# A helical minibinder against a Rhodoferax phasin

An aromatic phenylalanine ring stands out among the leucines, valines and methionines of a long helical site on the target, a phasin family protein from Rhodoferax sp. All structures and binding effects described here came from computation, not measurement.

Target sequence: MANMVEHALVATRVEVQELEDLTGQAYAGLEKLLKLNMSACREFLDESVGHVRALMAAKDVNELLSLQVGQLQALTVKSAAYGKQLFSLVSRSGVEFAQGLKVELTESRKVFSEVMDKVIENAPLGAESSIAALKKDITGLRNAIE

Starting binder, 65 residues: SERLEELKEENKEKFEEFLDKIEEAIEKLESGEMPGFPIRLPFVLEMISEKLIFIQKFINELINQ

Predicted starting complex, target first:
């Protein structure tokens, strides 16, 4: 346990030192990425709180379905916006920093795609076309970024 | 509608757990305790995904009985 903590602290110092050695352009890109990530995270979390509270107040099945589809649509729109902003950062950045940005985007898409697949697997009758449309939008976003 | 209220009451603690978890994440984000570069959004999306999957199962249970 103490040996693992010591190794983690050393790895953290090496990563910080590598960031401090980056060019001024890469440093500016890191600041923009941190701001973009914090803003995106806050927007997703605020939307999620509203979604849960709306579900608790819902009065019938149709309202529940509408709220679920609406949340998936909102996540799709916000993920597309994040992806476009991240792609802009990649286009202006050095190769090494750009690779890190692409990894972040790829991981976010992977998680979202897995969630959509599980929701579709359990989709009630009548909601499949709406969810399929969202999946098409996500695929289009993936192709535009790659 | 009576079935919906019964199912909501049966799952009330789970709904409240999601609210607490998400609000705690917001507080950590505002205080600067969220983890560093570059993995923040995938972590948030994973937390949200647990909620979305649960809600889908909740809706399916209501529709199927």
């Amino acid at each position: 346990m103490a040996n693992m903590v010591e190794h983690a602290l050393v790895a953290t110092r090496v990563e910080v030192q590598e960031l401090e050695d980056l060019t001024g352009q890469a440093y500016a890109g890191l600041e923009k990425l941190l701001k973009l990530n914090m803003s995106a995270c806050r927007e997703f979390l605020d939307e999620s709180v509203g979604h849960v509270r709306a579900l608790m107040a819902a009065k019938d099945v149709n309202e529940l379905l509408s709220l679920q589809v609406g949340q998936l649509q909102a996540l799709t729109v916000k993920s597309a916006a994040y992806g476009k902003q991240l792609f802009s950062l990649v286009s202006r950045s050095g190769v090494e920093f750009a690779q890190g940005l692409k990894v972040e985007l790829t991981e976010s898409r992977k998680v979202f795609s897995e969630v959509m697949d599980k929701v579709i697997e359990n989709a009630p009758l009548g909601a499949e076309s709406s969810i399929a449309a969202l999946k098409k939008d996500i695929t289009g976003l993936r192709n535009a970024i790659e | 509608s009576e079935r919906l209220e019964e199912l909501k009451e049966e799952n009330k603690e789970k709904f409240e757990e999601f609210l607490d978890k998400i609000e705690e994440a917001i507080e950590k984000l505002e205080s600067g305790e969220m983890p560093g570069f570059p993995i923040r959004l995938p972590f948030v999306l994973e937390m949200i995904s647990e909620k979305l999957i649960f809600i889908q199962k909740f809706i399916n249970e209501l529709i199927n009985q």

Each step made replacements in the parent sequence, meaning the best design up to that point, and was compared with it.

## The two helices and their ends

Step 1 made A25V+L62E, where binder A25 had rested on target L45, and L62 on target V61. The predicted annotation was strongly affinity-reducing. Both new side chains kept the same partners. A charge beside V61 or crowding by valine may have been costly, but the effects were not separated.

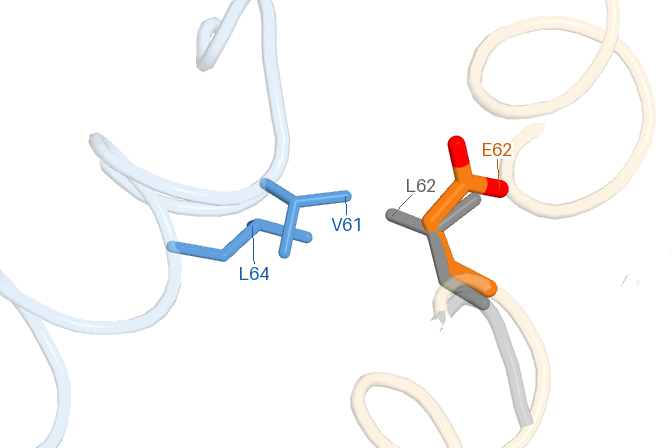
L62E near target V61 and L64, with the old side chain gray, the new one orange and target residues blue. Throughout, dashed lines are the polar contacts of just the one model drawn; the text counts only contacts that most of the models share.

Step 2 made K8R+I63W. Binder K8 had hydrogen-bonded to the target backbone at M56 and A58, while I63 touched target V61 and P124. The binder's modelled hold was essentially unchanged, and the parent sequence stayed. Arginine added a backbone bond to target L55, and tryptophan reached target L65, L125 and G126, without evident benefit.

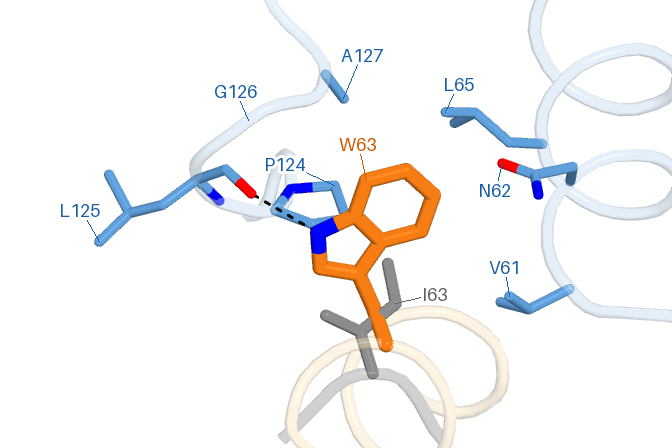
I63W among target V61, L65, P124, L125 and G126.

Step 3 made R40P+I55V. Binder R40 had grazed target C41 and E104, and I55 lay against target L55 and Q68. Affinity was predicted to increase, and this became the parent sequence. P40 settled on target M38 and C41, V55 kept isoleucine's partners, and binder F15 and F37 gained target L55 and M38, respectively. Proline may have suited the start of the second helix, or the smaller valine may have allowed closer seating.

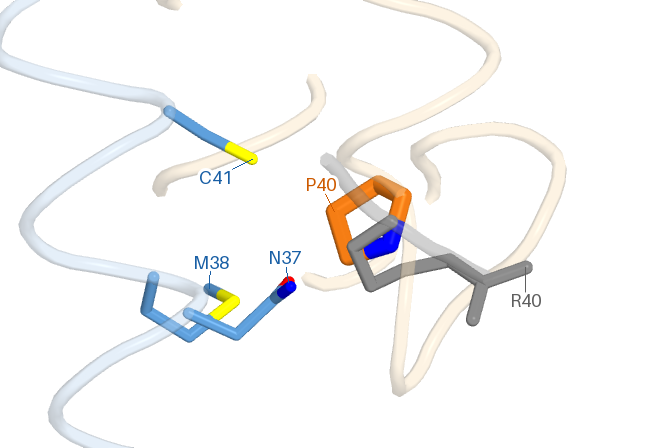
R40P beside target N37, M38 and C41.

Step 4 made V44I+S49P. Binder V44 had contacted target C41 and L45, and S49 met target V115. The complex was predicted to form much less readily. I44 added target F44 and P49 kept V115, but the binder's N-terminal end lost contacts with target K59 and L64. Proline cannot donate a backbone hydrogen bond and plausibly disturbed the middle of the helix, although I44 may have contributed.

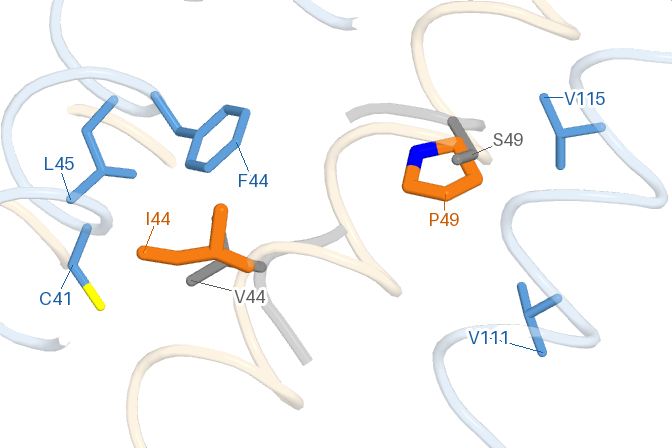
V44I+S49P with target C41, F44, L45, V111 and V115.

## The hydrophobic middle and its polar rim

Step 5 made E23F+L41N. Binder E23 had formed a salt bridge with target R53, and L41 nestled among target C41, F44 and Y82. For this variant, computed binding strength shrank sharply. No reliable bound arrangement emerged. A polar amide in an aromatic pocket was a plausible cause, confounded with removal of the salt bridge.

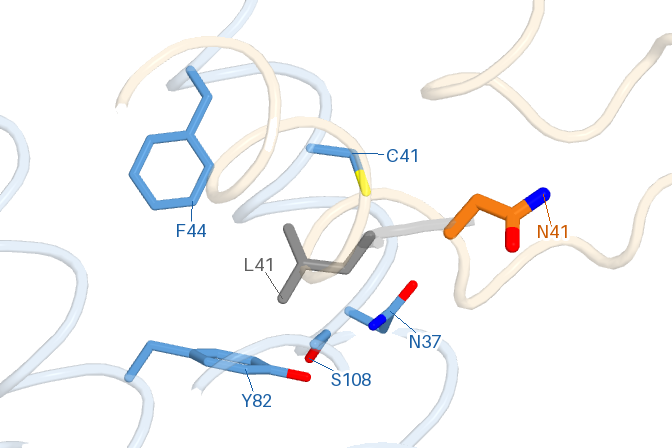
L41N, laid onto the earlier design's pose, near target C41, F44 and Y82.

Step 6 made E30Q+N60K. Binder E30 had paired with the charge of target R42, and N60 bonded to the backbone of target N122. The predicted annotation was affinity-neutral, and neither replacement was kept. Both new residues only brushed those partners, suggesting that these polar links contributed little.

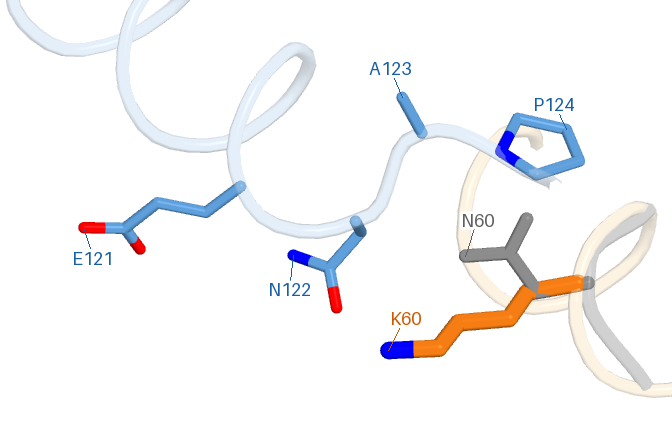
N60K beside target E121, N122, A123 and P124.

Step 7 made I22L+V55I. Binder I22 had touched target L45, S48 and V49, and V55 met target L55 and Q68. The modelled hold stayed about level, leaving the parent sequence in place. L22 lost target L45, while I55 kept its partners. Binder F15 lost target L55, consistent with valine having left room for that contact.

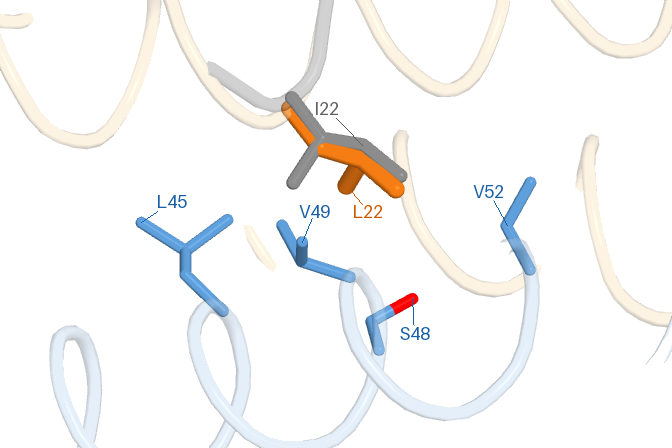
I22L against target L45, S48, V49 and V52.

Step 8 made I26L+S49F. Binder I26 had leaned on target R42 and L45, and S49 on target V115. Affinity was expected to stay put, and the pair was set aside. L26 lost R42, while F49 spread across target V111, F112 and V115. The gain and loss may have cancelled, or both may have been unimportant.

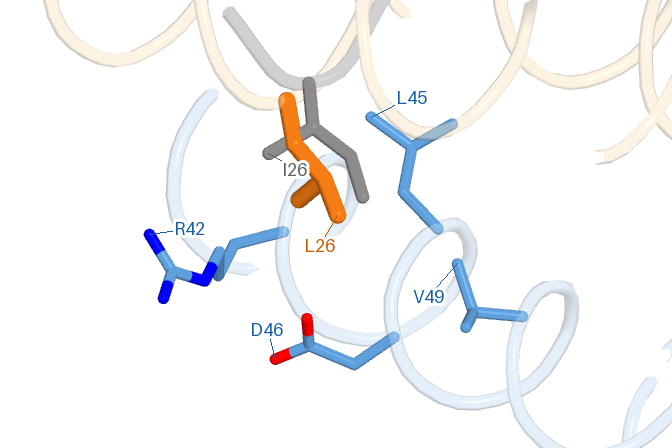
I26L with target R42, L45, D46 and V49.

Step 9 made P42V+V55Y. Binder P42 had skimmed target S108, and V55 sat against target L55 and Q68. In the prediction, the complex formed far less readily. V42 made only marginal contact, while Y55 left Q68 for target H51 and V52, and binder F15 and L19 lost contacts nearby. The bulky ring may have crowded the first helix, or losing proline may have altered the nearby turn.

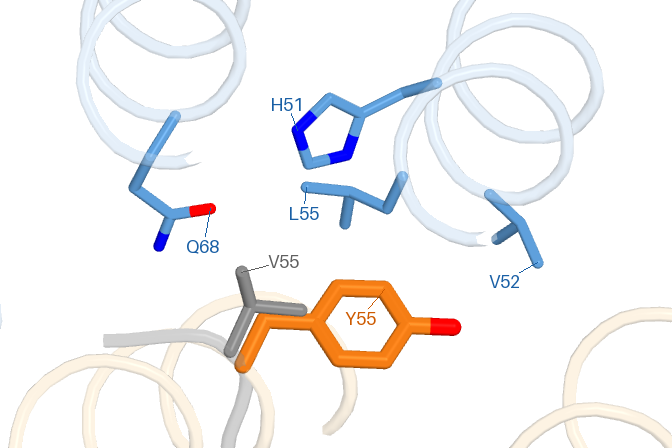
V55Y among target H51, V52, L55 and Q68.

Step 10 made I48H+I53W. Binder I48 had lain against target F44 and S48, while I53 scarcely reached target V119. The variant's predicted binding strength shrank. H48 bonded to the backbone of F44 and touched target L75, and W53 found no lasting partner. Burying a polar ring perhaps cost more than its hydrogen bond returned.

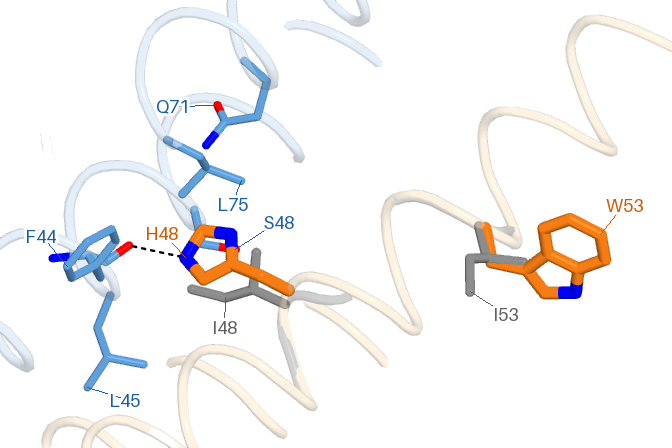
I48H+I53W near target F44, S48 and L75, with the old binder laid onto the new pose.

## The connecting loop and the helix faces

Step 11 made P38M+I63E. Binder P38 had touched target L34, and I63 met target V61, L65 and P124. The computed annotation was strongly affinity-reducing. The binder could not be placed with confidence, so its contacts were unknown. A more flexible loop or a charge against that nonpolar patch could have been responsible.

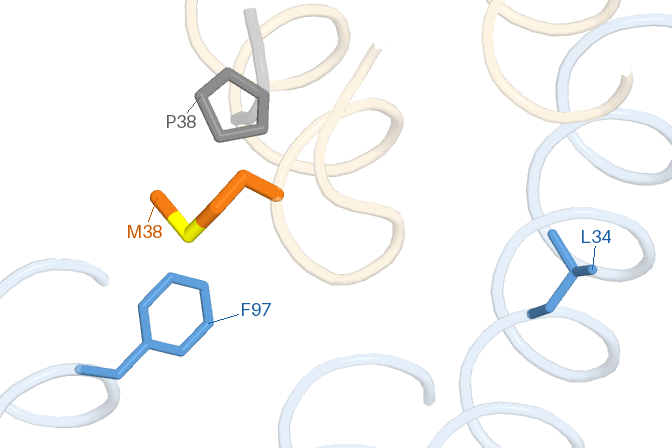
P38M near target L34 and F97.

Step 12 made I22L+M47L. Binder I22 had contacted target L45, S48 and V49, while M47 only grazed target L45. The predicted hold tightened, and both replacements entered the parent sequence. L22 retained S48 and V49, and L47 had no persistent target contact, so the contacts did not explain the gain. The neutral result in step 7 hinted at a role for M47L, although V55I could have masked a benefit of I22L there.

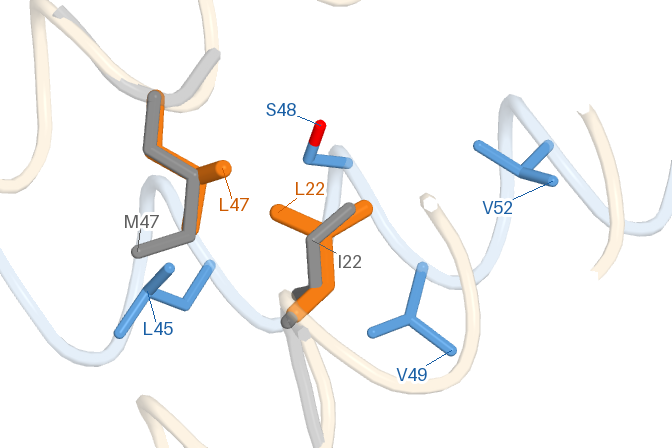
I22L+M47L with target L45, S48, V49 and V52.

Step 13 made S49E+Q56N. Binder S49 had touched target V115, and Q56 had hydrogen-bonded to target Q68 and the N122 backbone. Affinity was predicted to increase, and the pair was carried forward. E49 added a salt bridge with target K118, while N56 kept glutamine's bonds and also reached the backbone of target V119. Charge pairing, the shorter amide's fit, or both probably helped.

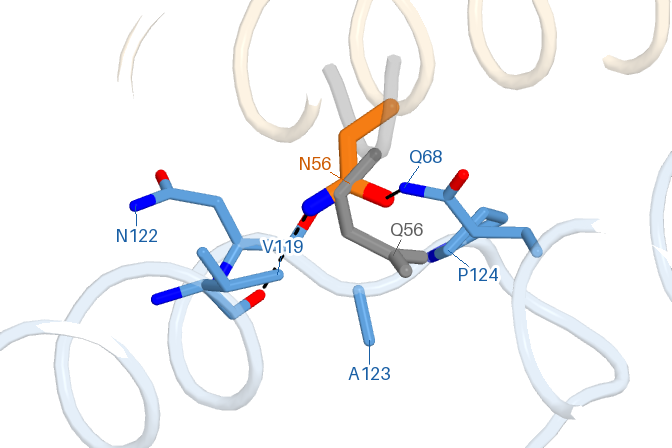
Q56N among target Q68, V119, N122 and A123.

Step 14 made A25V+N56Q. Binder A25 had faced target L45, and N56 linked target Q68 with the V119 and N122 backbone. The modelled complex formed less readily. V25 kept its partner, while Q56 retained Q68 but lost the backbone bonds. That loss was a likely reason, though A25V had also been part of the setback in step 1.

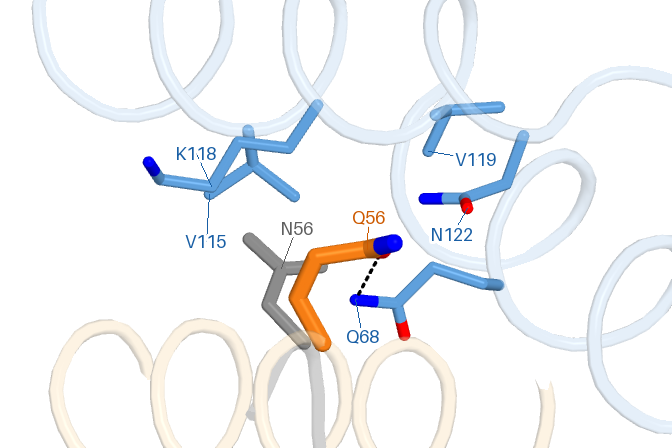
N56Q near target Q68, V119 and N122, with the old binder laid onto the new pose.

## Around target R53 and the neighbouring surfaces

Step 15 made L19H+F58W. Binder L19 had covered target V49, V52 and R53, and F58 touched target L64. For this variant, expected binding strength shrank. H19 hydrogen-bonded to R53 but left the valines, while W58 stayed on L64. The lost nonpolar cover seemed the likelier cause.

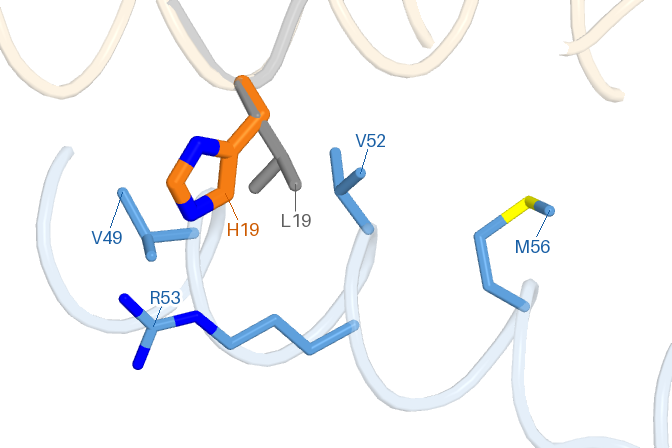
L19H beside target V49, V52, R53 and M56.

Step 16 made I39P+K51Q. Binder I39 had touched target L33 and N37, and K51 bonded to target S48 and H51 while resting on V52. The predicted annotation was affinity-neutral, and the parent sequence stood. P39 kept only N37 and Q51 only V52, suggesting that lysine's hydrogen bonds were dispensable.

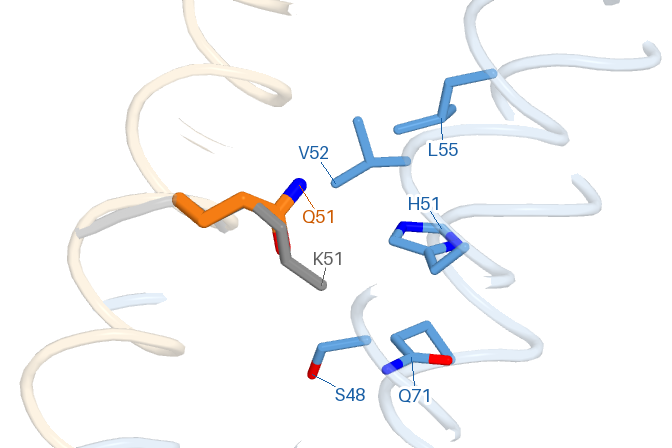
K51Q near target S48, H51 and V52.

Step 17 made E23K+L62T. Binder E23 had been salt-bridged to target R53, and L62 lay on target V61. The computed hold was about unchanged, and the pair was not adopted. K23 brought a positive charge near R53, and T62 kept V61. Solvent may have softened the repulsion, and this tolerance pointed away from the lost salt bridge as the cause in step 5.

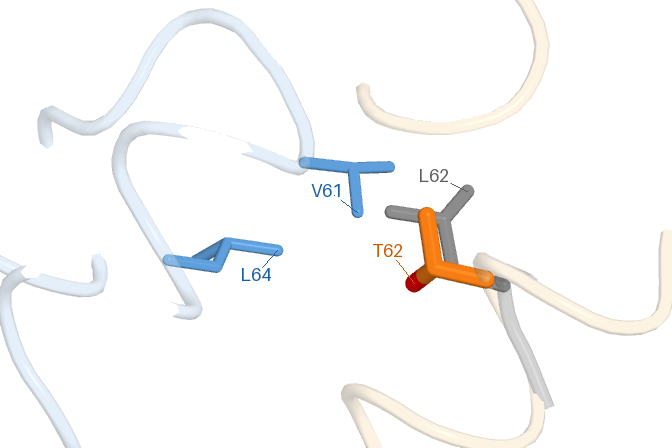
L62T beside target V61 and L64.

Step 18 made I26R+N56Q. Binder I26 had contacted target R42 and L45, and N56 bonded to target Q68, V119 and N122. Affinity was predicted to decrease. R26 formed a salt bridge with target D46 but approached the like charge of target R53, and Q56 again lost the backbone bonds. The parallel with step 14 implicated N56Q without isolating it.

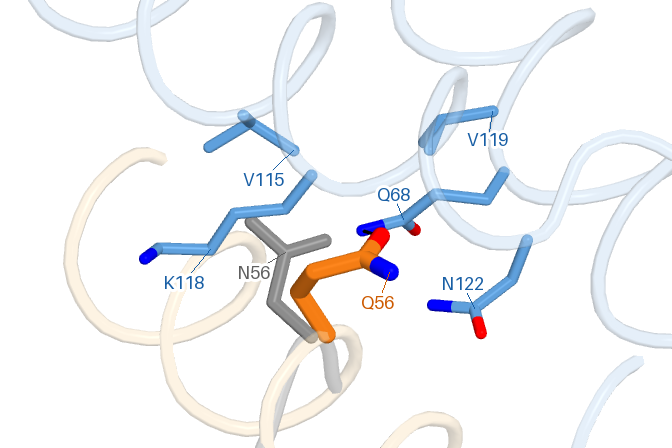
N56Q with target Q68, V115, K118, V119 and N122, the old binder laid onto the new pose.

## The whole interface

The best design came from step 13 and carried I22L+R40P+M47L+S49E+I55V+Q56N. It was predicted to bind far better than the starting binder, with a confidently modelled interface.

Final sequence: SERLEELKEENKEKFEEFLDKLEEAIEKLESGEMPGFPIPLPFVLELIEEKLIFVNKFINELINQ

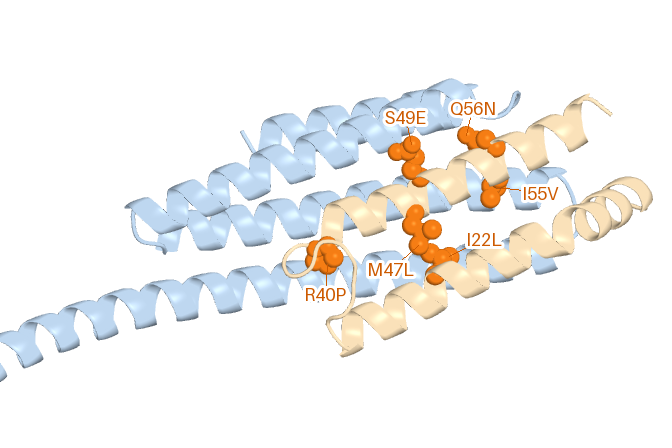
The final complex, with the target pale blue, the binder pale orange and side chains that differ from the start as orange spheres.

The predictions favored a long nonpolar face spanning both binder helices. Binder F15, L19, L22, A25, I26 and L29 covered the target from M38 to M56, while binder L41, V44, L45 and I48 gathered around target C41 and F44. Binder L52, V55, I59 and I63 extended that face towards target Q68 and V61. Since replacements came in pairs, individual preferences remained inferences: leucine at binder positions 19 and 41, alanine at 25, isoleucine at 48, a compact aliphatic residue at 55 and proline at 40. Leucines at 22 and 47 were favored together, for unclear reasons.

Among polar contacts, the predictions favored binder E49 beside target K118, together with N56 against target Q68 and the V119 and N122 backbone. The links made by binder E23, E30, K51 and N60 appeared expendable. The less favored variants suggested avoiding polar residues in the hydrophobic middle, acids at binder 62 and 63, a large ring at 55, proline in mid-helix, and removal of the prolines at 38 and 42.